The target is a DUF3221 domain-containing protein from Paenibacillus, and the sequence shown may be one domain of it. The binder, an antibody Fv, is modelled on a site formed by the last few residues of that sequence and the loops, strands and helices around them.

Target sequence: MKIFALLLTVLLTFSGCSSMESEGGAQRTEIIGNVTAEQLLAREPGADIFQWEGLVYLNAEEIEWVQEEELEPGDLVGTIQQVYEQNRPFVDGMATVLPEGTEIYESKPHLGPILLAKKGDTYIKYLALIEG

Starting antibody: VH: DVQLQESGPSLVKPSQTLSLTCSVTGDSITNTTNSWIRKFPGNRLEYMGYVNRRDGALYNPSLKSRISITRDTSKNQYYLDLNSVTTEDTATYYCANVARAYWGQGTLVTVSA VL: DIVLTQSPATLSVTPGNSVSLSCRASQSVLFYLHWYQQKSHESPRLLIKATDILISGIPSRFSGSGSGTDFTLSINSVETEDFGMYFCQQSMAYPFTFGGGTKLEIK

Structure prediction before any mutation:
């Protein structure tokens, strides 16, 4: 069941509609690259994300193909340094939901776009927003 | 300016391994997404996979048992190995960083007896 | 795999007219839908990322819209340089997939 994708679609649609209409249909122009945290948050202000080594990672608990991967924590890659506050640049080590000090691990087996955030005795999978 | 250039054989026999090199100039591949994409006759595009920082890789499941994408950051090159090819692997192969819109010119590989 | 279905397969247009190209996904890709142009003997060129974000250097006559499963690329006042193939691509679900393409040609 792809319920997670449908729920995210509804949230993005509702959150983004008024912004697009308030812009009067103006075309947004951005520098080439992967989707940034600011671009994502403009469309989905409540997104559970963090930024690490220049990539935005999205909570993947409701992304079915990610949850089907049987992954364990590998090496510790770092910790969340600070919680994002509106009107500041989003930088590496910031998170919108994960608290400061949260440990971030590589996946084992190593899948390039997935990192694991430790929450108590469990791990939450996060998916890098890589456009290729 | 950044340039990507594919190199390798243009003709491969069935059951052999197709090996391609992407040579990158003008930027380092150390912290980039280093992708391979192919275009079949009839204009169908397939994302094959990538290798990125810390040698993280992600492969198309349809190719997982046959594909390997690797890199050599000292040479600023990355590589595609596709094992056990068939005529259905005939395609134009591109190396790319899609998000940054850097693409090679593409190289046609024909798999034929 | 998420299947992206593009329609029409071929679109004939007189320069100066406006067109819309459709991309429909077999399941939601949220807003992670990107548009490419590919002219004969060239590599794909990214036009629009994430549904509606126009890439720097792409003419403002190009725009994107949609969400979830239904997406549109619009070209206002088509110019002769716009003829070629157009592909949509999703990056929400692995494996990433492309649509079958729409050929934009002179009428």
């Amino acid at each position: 069941m792809k319920i997670f994708a449908l729920l995210l679609t509804v949230l993005l649609t509702f959150s983004g509609c008024s912004s697009m209409e308030s812009e009067g249909g103006a075309q947004r122009t951005e520098i080439i690259g992967n989707v940034t945290a600011e671009q994502l948050l403009a469309r989905e202000p409540g997104a559970d994300i963090f930024q690490w080594e220049g990539l935005v990672y999205l909570n993947a608990e409701e992304i079915e193909w990610v949850q089907e991967e049987e992954l364990e924590p590998g090496d510790l890659v770092g910790t969340i340094q600070q919680v994002y506050e509106q009107n500041r640049p989003f930088v590496d080590g910031m998170a919108t939901v994960l608290p400061e000090g949260t440990e971030i691990y590589e996946s084992k087996p190593h899948l390039g776009p997935i990192l694991l955030a430790k929450k108590g005795d469990t791990y939450i999978k996060y998916l890098a927003l890589i456009e290729g | 300016d950044v340039q990507l250039q594919e190199s390798g054989p243009s003709l491969v026999k069935p059951s052999q391994t197709l090996s391609l090199t992407c040579s990158v100039t003008g930027d380092s591949i150390t912290n980039t997404t280093n992708s391979w994409i192919r275009k079949f006759p009839g204009n169908r595009l397939e994302y094959m996979g990538y290798v990125n920082r810390r040698d993280g890789a992600l492969y198309n499941p349809s190719l997982k048992s046959r594909i390997s994408i690797t890199r050599d950051t000292s040479k600023n090159q990355y590589y595609l190995d596709l094992n056990s090819v068939t005529t259905e692997d005939t395609a134009t192969y591109y190396c790319a960083n899609v998000a940054r819109a850097y693409w090679g010119q593409g190289t046609l590989v024909t798999v034929s007896a | 795999d998420i299947v992206l279905t593009q329609s029409p397969a071929t679109l004939s247009v007189t320069p100066g007219n406006s067109v819309s190209l459709s991309c429909r996904a077999s399941q939601s890709v949220l807003f992670y839908l990107h548009w490419y142009q590919q002219k004969s003997h060239e590599s794909p060129r990214l036009l629009i990322k994430a549904t509606d974000i126009l890439i720097s250097g792409i003419p403002s006559r190009f725009s994107g819209s949609g969400s979830g499963t239904d997406f549109t690329l619009s070209i206002n006042s088509v110019e002769t340089e716009d003829f070629g193939m157009y592909f949509c691509q999703q990056s929400m679900a692995y494996p990433f997939t492309f649509g079958g393409g729409t050929k934009l040609e002179i009428k």

Numbering is sequential along each chain and does not follow an antibody scheme. In the starting complex, the heavy chain gathers around target Ile130 and Gly132, while the light chain meets target Glu131, Trp65 and the helix bearing Gln39 and Arg43. All structures described here, and all gains, losses and neutral effects, are computed rather than measured.

## Candidate 1

Heavy-chain Tyr50Asp and Ala101Tyr replace residues that rest against target Ile130 and Ile32, respectively. The variant is predicted to be strongly affinity-lowering, and the starting design remains the current lead. The antibody cannot be placed reliably, so its new contacts are unknown. A charge beside one isoleucine or added bulk beside the other could be responsible.

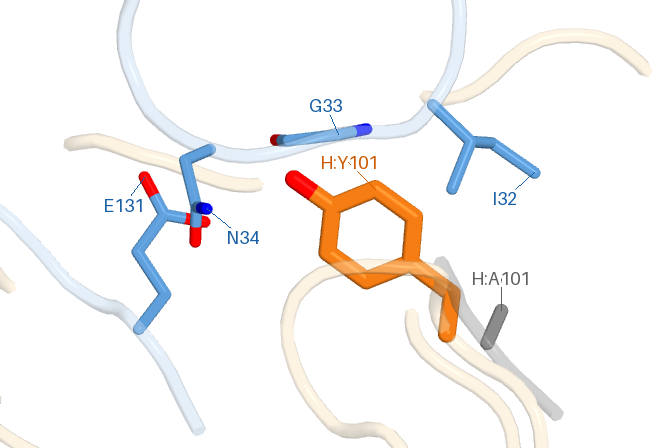
Heavy-chain Ala101Tyr is overlaid on the starting pose near target Ile32, Gly33, Asn34 and Glu131, with the old side chain gray, the new one orange and target residues blue. Only one of the repeated predictions is pictured each time, with dashes for its possible hydrogen bonds; only those that persist from model to model count as bonds in the text.

## Candidate 2

Light-chain His34Lys and Phe96Ile alter a histidine lying against target Glu131 and a phenylalanine grazing target Ile130. The model says the pair leaves interface strength about the same, and it is not retained. The lysine forms a salt bridge with Glu131, while the isoleucine only brushes the target's last three residues.

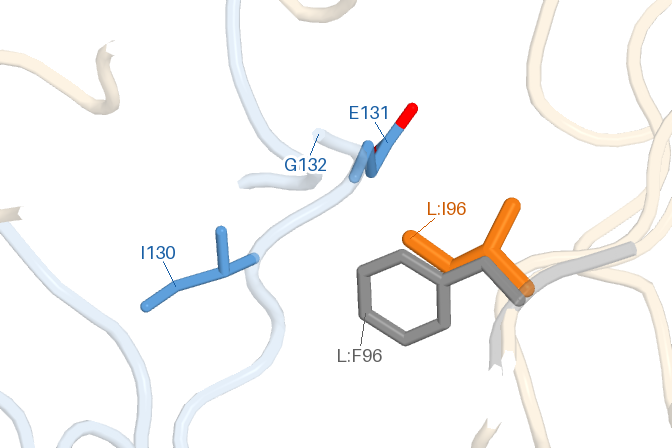
Light-chain Phe96Ile is shown with target Ile130, Glu131 and Gly132.

## Candidate 3

Light-chain His34Lys is now made alone, again replacing the histidine beside target Glu131. No appreciable effect on affinity is expected, and the current lead stands. The salt bridge reappears, while heavy-chain Ala101 loses contact with target Ile32. The cost of stripping water from lysine may cancel the benefit of pairing its charge.

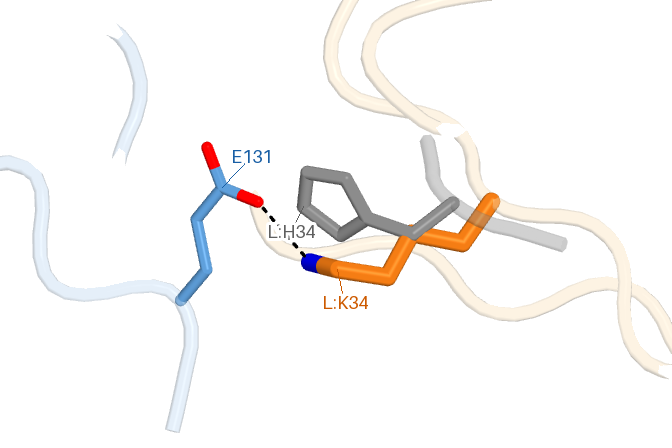
Light-chain His34Lys is shown with target Glu131.

## Candidate 4

Light-chain Gln27Pro changes a residue with no stable target contact, and light-chain Ile53Thr changes one touching target Gln39. The variant is predicted to be affinity-preserving and is set aside. The antibody shifts, bringing the threonine against target Ile31, while the proline stays out of contact. Gains and losses elsewhere appear to balance.

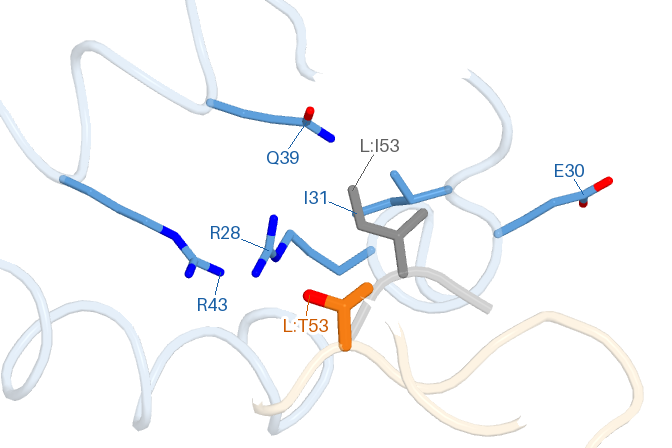
Light-chain Ile53Thr is shown with target Arg28, Glu30, Ile31, Gln39 and Arg43.

## Candidate 5

Heavy-chain Gly56Asp is combined with light-chain Leu30Arg. The glycine only skims target His110 and Gly112, and the leucine has no lasting partner. The model says the pair strengthens the interface, making this the current lead. The aspartate hydrogen-bonds to His110, and the arginine forms a salt bridge with target Glu44, although heavy-chain Arg53 loses its bridge to target Glu53. Both substitutions give a little-used position a polar partner, so either could account for the gain.

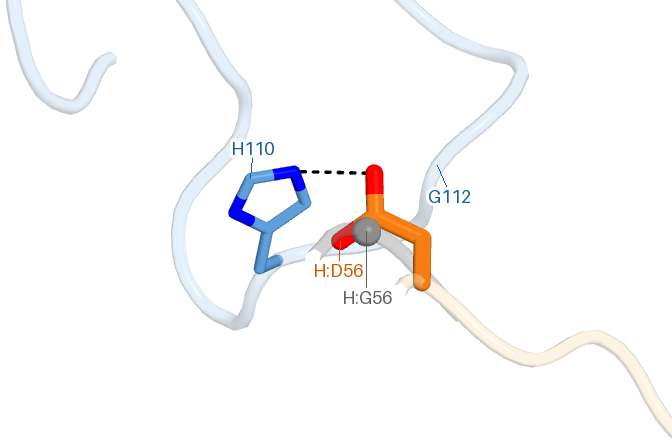
Heavy-chain Gly56Asp is shown with target His110 and Gly112.

## Candidate 6

Heavy-chain Asn52Phe replaces a CDR-H2 residue that makes no consistent target contact. The predicted effect on affinity is strongly beneficial, and the substitution is carried forward. The ring settles against target Leu55 and Ile130, probably burying a hydrophobic patch that asparagine was too small and polar to cover. Heavy-chain Arg53 also regains its salt bridge, and light-chain Lys49 forms one with target Glu131.

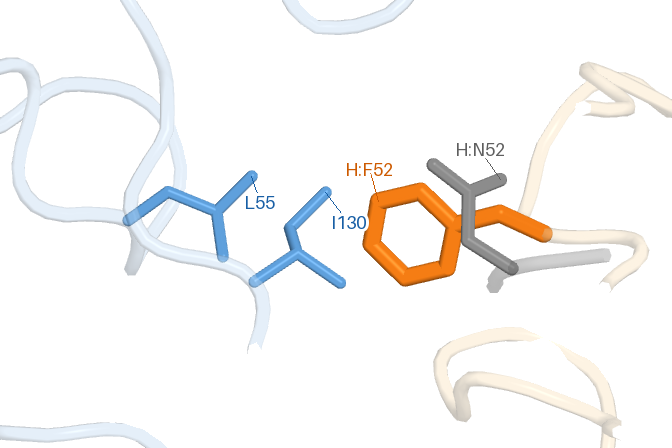
Heavy-chain Asn52Phe is shown with target Leu55 and Ile130.

## Candidate 7

Heavy-chain Tyr50Trp enlarges an aromatic residue lying against target Ile130. The variant is predicted to be affinity-lowering and is dropped. Tryptophan still reaches Ile130, but heavy-chain Tyr47 loses target Gly132 and light-chain Ser91 loses target Glu131. The wider ring may disturb the fit of its neighbours around the target's terminal segment.

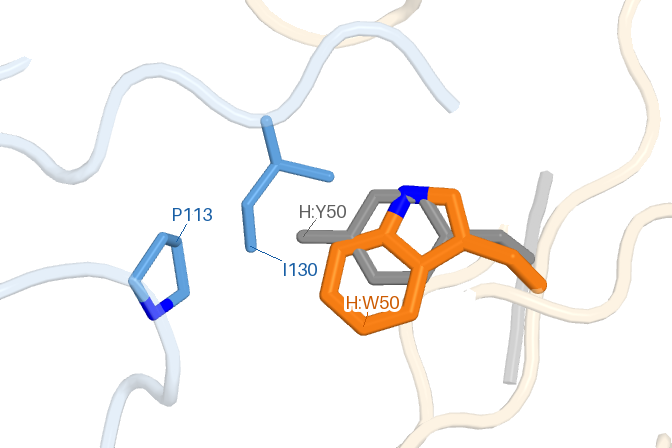
Heavy-chain Tyr50Trp is shown with target Pro113 and Ile130.

## Candidate 8

Heavy-chain Arg54Gly and Val98Ile are made together. The arginine forms a salt bridge with target Glu53, and the valine holds target Gly132 through packing and a backbone hydrogen bond. The model says the pair weakens the interface, so the current lead stands. Isoleucine keeps the valine's contacts and adds target Glu131, whereas glycine has no stable partner. The lost bridge or a more flexible loop may be the cause, though crowding by isoleucine cannot be excluded.

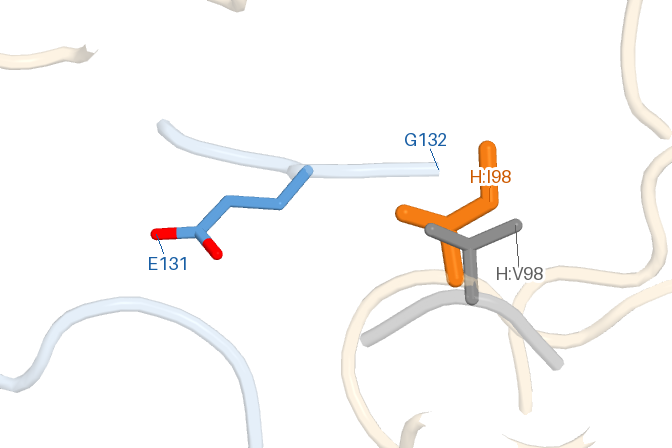
Heavy-chain Val98Ile is shown with target Glu131 and Gly132.

## Candidate 9

Heavy-chain Ala99Ile changes a CDR-H3 residue that sits against target Gly33, Asn34 and Glu131 and shares a backbone hydrogen bond with Gly33. The expected effect on affinity is strongly detrimental, and alanine is retained. Isoleucine keeps only the packing against Gly33, the antibody moves, and heavy-chain Ser35 and Val98 lose their hydrogen bonds to target Gly132. There seems to be no room for a branched side chain where the backbones approach so closely.

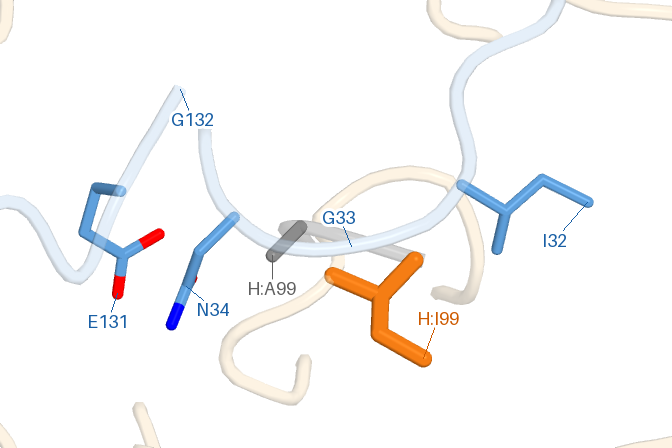
Heavy-chain Ala99Ile is shown with target Ile32, Gly33, Asn34, Glu131 and Gly132.

## Candidate 10

Light-chain Phe96Ile is made alone, in a lead whose phenylalanine now presses against target Glu131. The variant is predicted to be affinity-lowering and is not kept. The smaller side chain makes only glancing contact with the terminal segment. The same substitution was part of a neutral pair in candidate 2, perhaps because the ring then had little contact to lose.

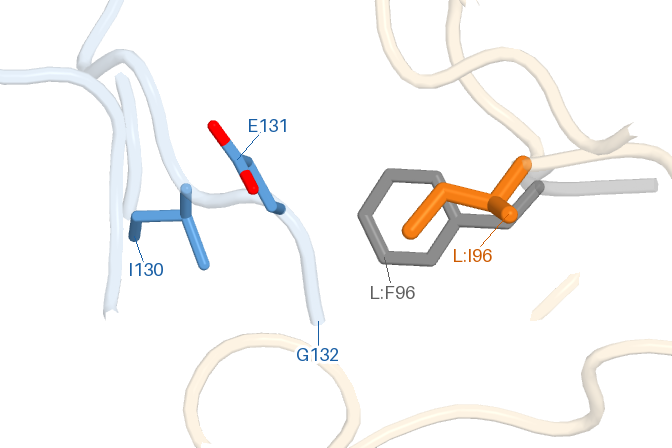
Light-chain Phe96Ile is shown beside target Ile130, Glu131 and Gly132.

## Candidate 11

Light-chain Leu54Glu replaces a CDR-L2 residue that lies against target Arg28 and makes backbone hydrogen bonds with target Gln27 and Thr29. The model says it strengthens the interface, and the variant becomes the current lead. Glutamate preserves these interactions, touches target Ala26 and forms a salt bridge with Arg28. The likely advantage is a complementary charge at a position already held in place by its backbone.

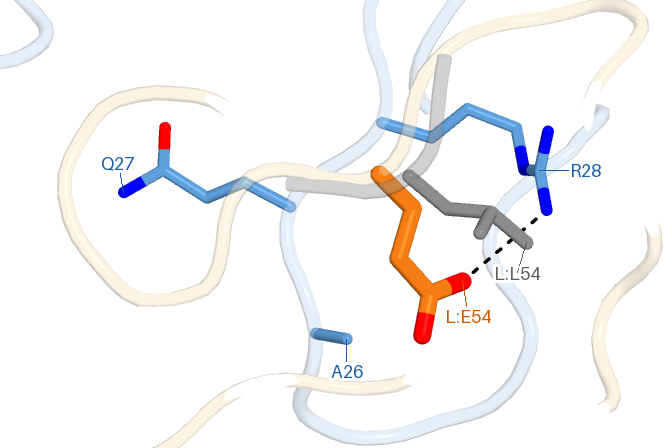
Light-chain Leu54Glu is shown with target Ala26, Gln27 and Arg28.

## Candidate 12

Light-chain Ile53Glu and Ile55Leu flank that glutamate. The first isoleucine contacts target Gln27, Thr29, Gln39 and Arg43; the second touches target Ile32 and hydrogen-bonds through its backbone to target Arg28. Little effect on affinity is expected, and neither substitution is adopted. The new glutamate trades packing for a salt bridge with Arg43, while leucine keeps the Ile32 contact without the hydrogen bond. The added charge pair may simply offset what is lost.

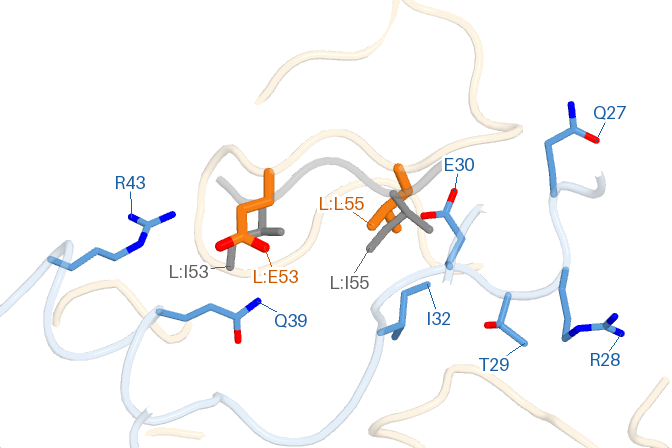
Light-chain Ile53Glu and Ile55Leu are shown with target Gln27 to Glu30, Ile32, Gln39 and Arg43.

## Candidate 13

Heavy-chain Tyr50Arg and Arg54Ile replace the tyrosine against target Ile130 and an arginine paired with target Glu53. The variant is predicted to be strongly affinity-lowering and is discarded. The new arginine scarcely reaches target Pro113 and Ile130, the isoleucine finds no steady partner, and heavy-chain Val98 loses its backbone bond to target Gly132. Losing aromatic packing and a salt bridge together probably explains the result, but their shares are unresolved.

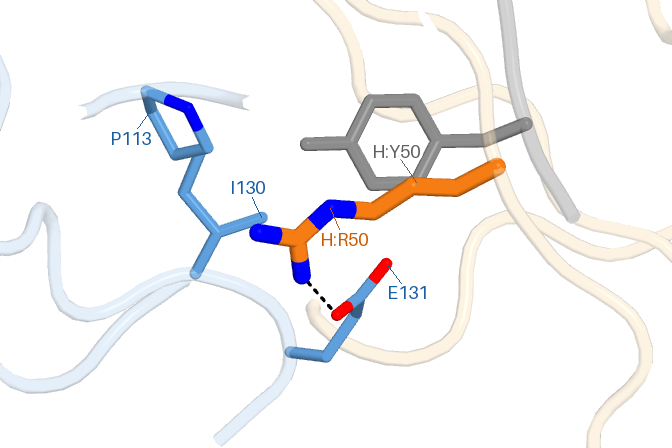
Heavy-chain Tyr50Arg is shown with target Pro113, Ile130 and Glu131.

## Candidate 14

Light-chain Ile53Ser and Tyr94Ile change the isoleucine among target Gln27, Thr29, Gln39 and Arg43 and the tyrosine against target Trp65. The model says the interface remains about as strong, and the current lead is kept. Serine hydrogen-bonds to Arg43, and the new isoleucine takes over the contact with Trp65. Both positions appear able to engage the target in more than one way.

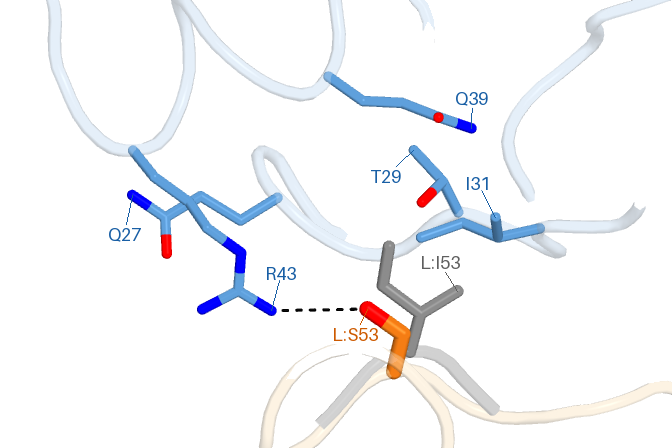
Light-chain Ile53Ser is shown with target Gln27, Thr29, Ile31, Gln39 and Arg43.

## Candidate 15

Light-chain Ser91Thr and Ala93Gly lie in CDR-L3, where the serine contacts target Glu131 and the alanine brushes target Trp65. The predicted effect on affinity is beneficial, and both enter the current lead. The new residues touch the same partners as the old ones, so the contacts do not explain the gain, and neither substitution can be credited alone.

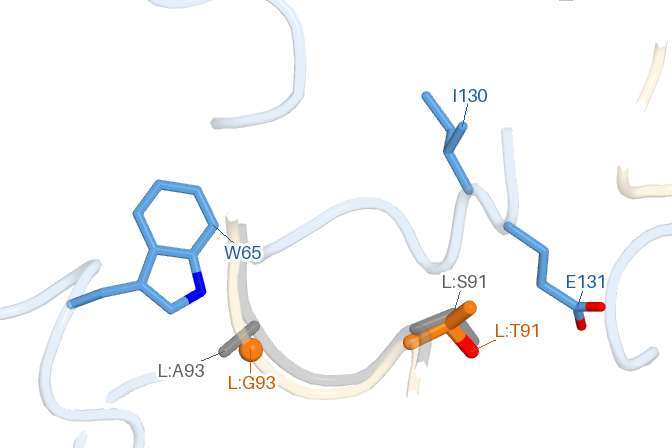
Light-chain Ser91Thr and Ala93Gly are shown with target Trp65, Ile130 and Glu131.

## Candidate 16

Heavy-chain Leu58Ile and Arg100Phe replace a leucine grazing target Leu111 and Pro113 and an arginine hydrogen-bonded to the backbone of target Ile32. The variant is predicted to be strongly affinity-lowering and is rejected. Isoleucine lies against target Leu111 and Gly112, and phenylalanine against target Glu131 and Gly132, but heavy-chain Val98 and Ala99 lose their backbone bonds to Gly132. The ring may pry the terminal segment away from CDR-H3, although its effect is not isolated.

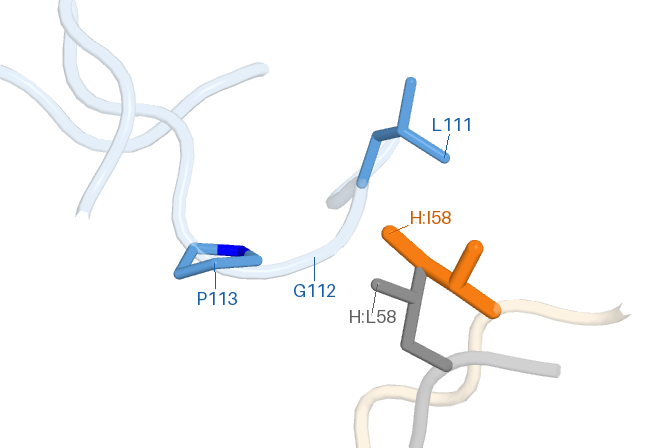
Heavy-chain Leu58Ile is shown with target Leu111, Gly112 and Pro113.

## Candidate 17

Light-chain Ser56Gly changes a residue that touches target Glu30 and shares a backbone hydrogen bond with target Thr29. No clear effect on affinity is expected, and serine stays. Glycine keeps the hydrogen bond and gives up the Glu30 contact, suggesting that the side chain contributes little here.

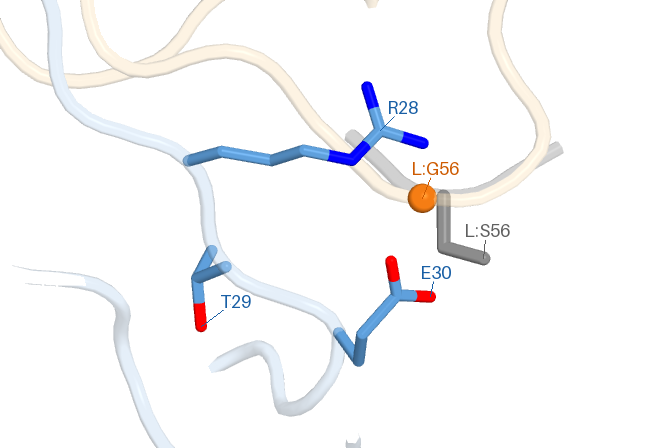
Light-chain Ser56Gly is shown with target Arg28, Thr29 and Glu30.

## The resulting design

The best design overall is candidate 15, which is predicted to bind far better than the starting antibody and has a confidently modelled interface. It carries heavy-chain Asn52Phe and Gly56Asp, with light-chain Leu30Arg, Leu54Glu, Ser91Thr and Ala93Gly.

Final antibody: VH: DVQLQESGPSLVKPSQTLSLTCSVTGDSITNTTNSWIRKFPGNRLEYMGYVFRRDDALYNPSLKSRISITRDTSKNQYYLDLNSVTTEDTATYYCANVARAYWGQGTLVTVSA VL: DIVLTQSPATLSVTPGNSVSLSCRASQSVRFYLHWYQQKSHESPRLLIKATDIEISGIPSRFSGSGSGTDFTLSINSVETEDFGMYFCQQTMGYPFTFGGGTKLEIK

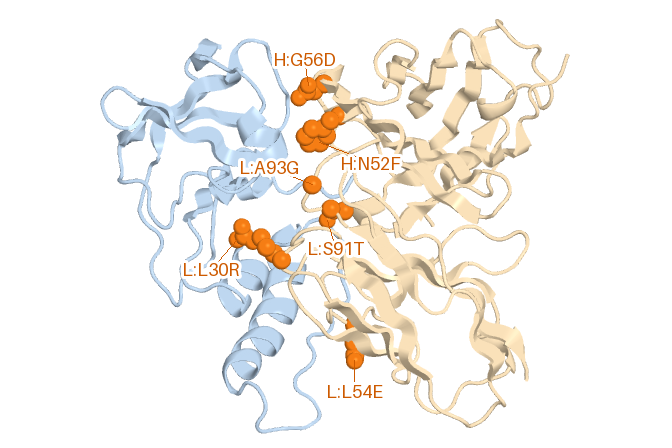
The whole final complex is shown with the target pale blue, the antibody pale orange and the side chains that differ from the start as orange spheres.

The predictions favor a binder that fits closely around target Ile130 to Gly132. On the hydrophobic side, they favor tyrosine at heavy-chain position 50 and phenylalanine at 52, the latter covering target Leu55 and Ile130 and giving the largest predicted gain. In CDR-H3, heavy-chain Val98, the small Ala99 and Arg100 together hydrogen-bond to the target backbone at Ile32, Gly33 and Gly132. Light-chain Lys49, Thr91 and Phe96 surround target Glu131, with the threonine favored as part of a pair with light-chain Gly93.

Around this core, the predictions favor complementary charged and polar groups. Light-chain Glu54 opposite target Arg28 is the clearest case. Light-chain Arg30 near target Glu44 and heavy-chain Asp56 near target His110 are supported jointly, and heavy-chain Arg53 and Arg54 both pair with target Glu53. An extra salt bridge does not guarantee a predicted gain, as light-chain His34Lys shows, and light-chain positions 53, 56 and 94 appear tolerant of the substitutions tried.

The changes to avoid on these predictions are added bulk at heavy-chain position 99, tryptophan at heavy-chain position 50 and loss of the ring at light-chain position 96 once it is engaged. Charged residues at heavy-chain position 50 and replacement of heavy-chain Arg54 or Arg100 are also disfavored, though only on the evidence of paired substitutions. New side-chain packing is not expected to help if it costs the backbone hydrogen bonds to target Gly132.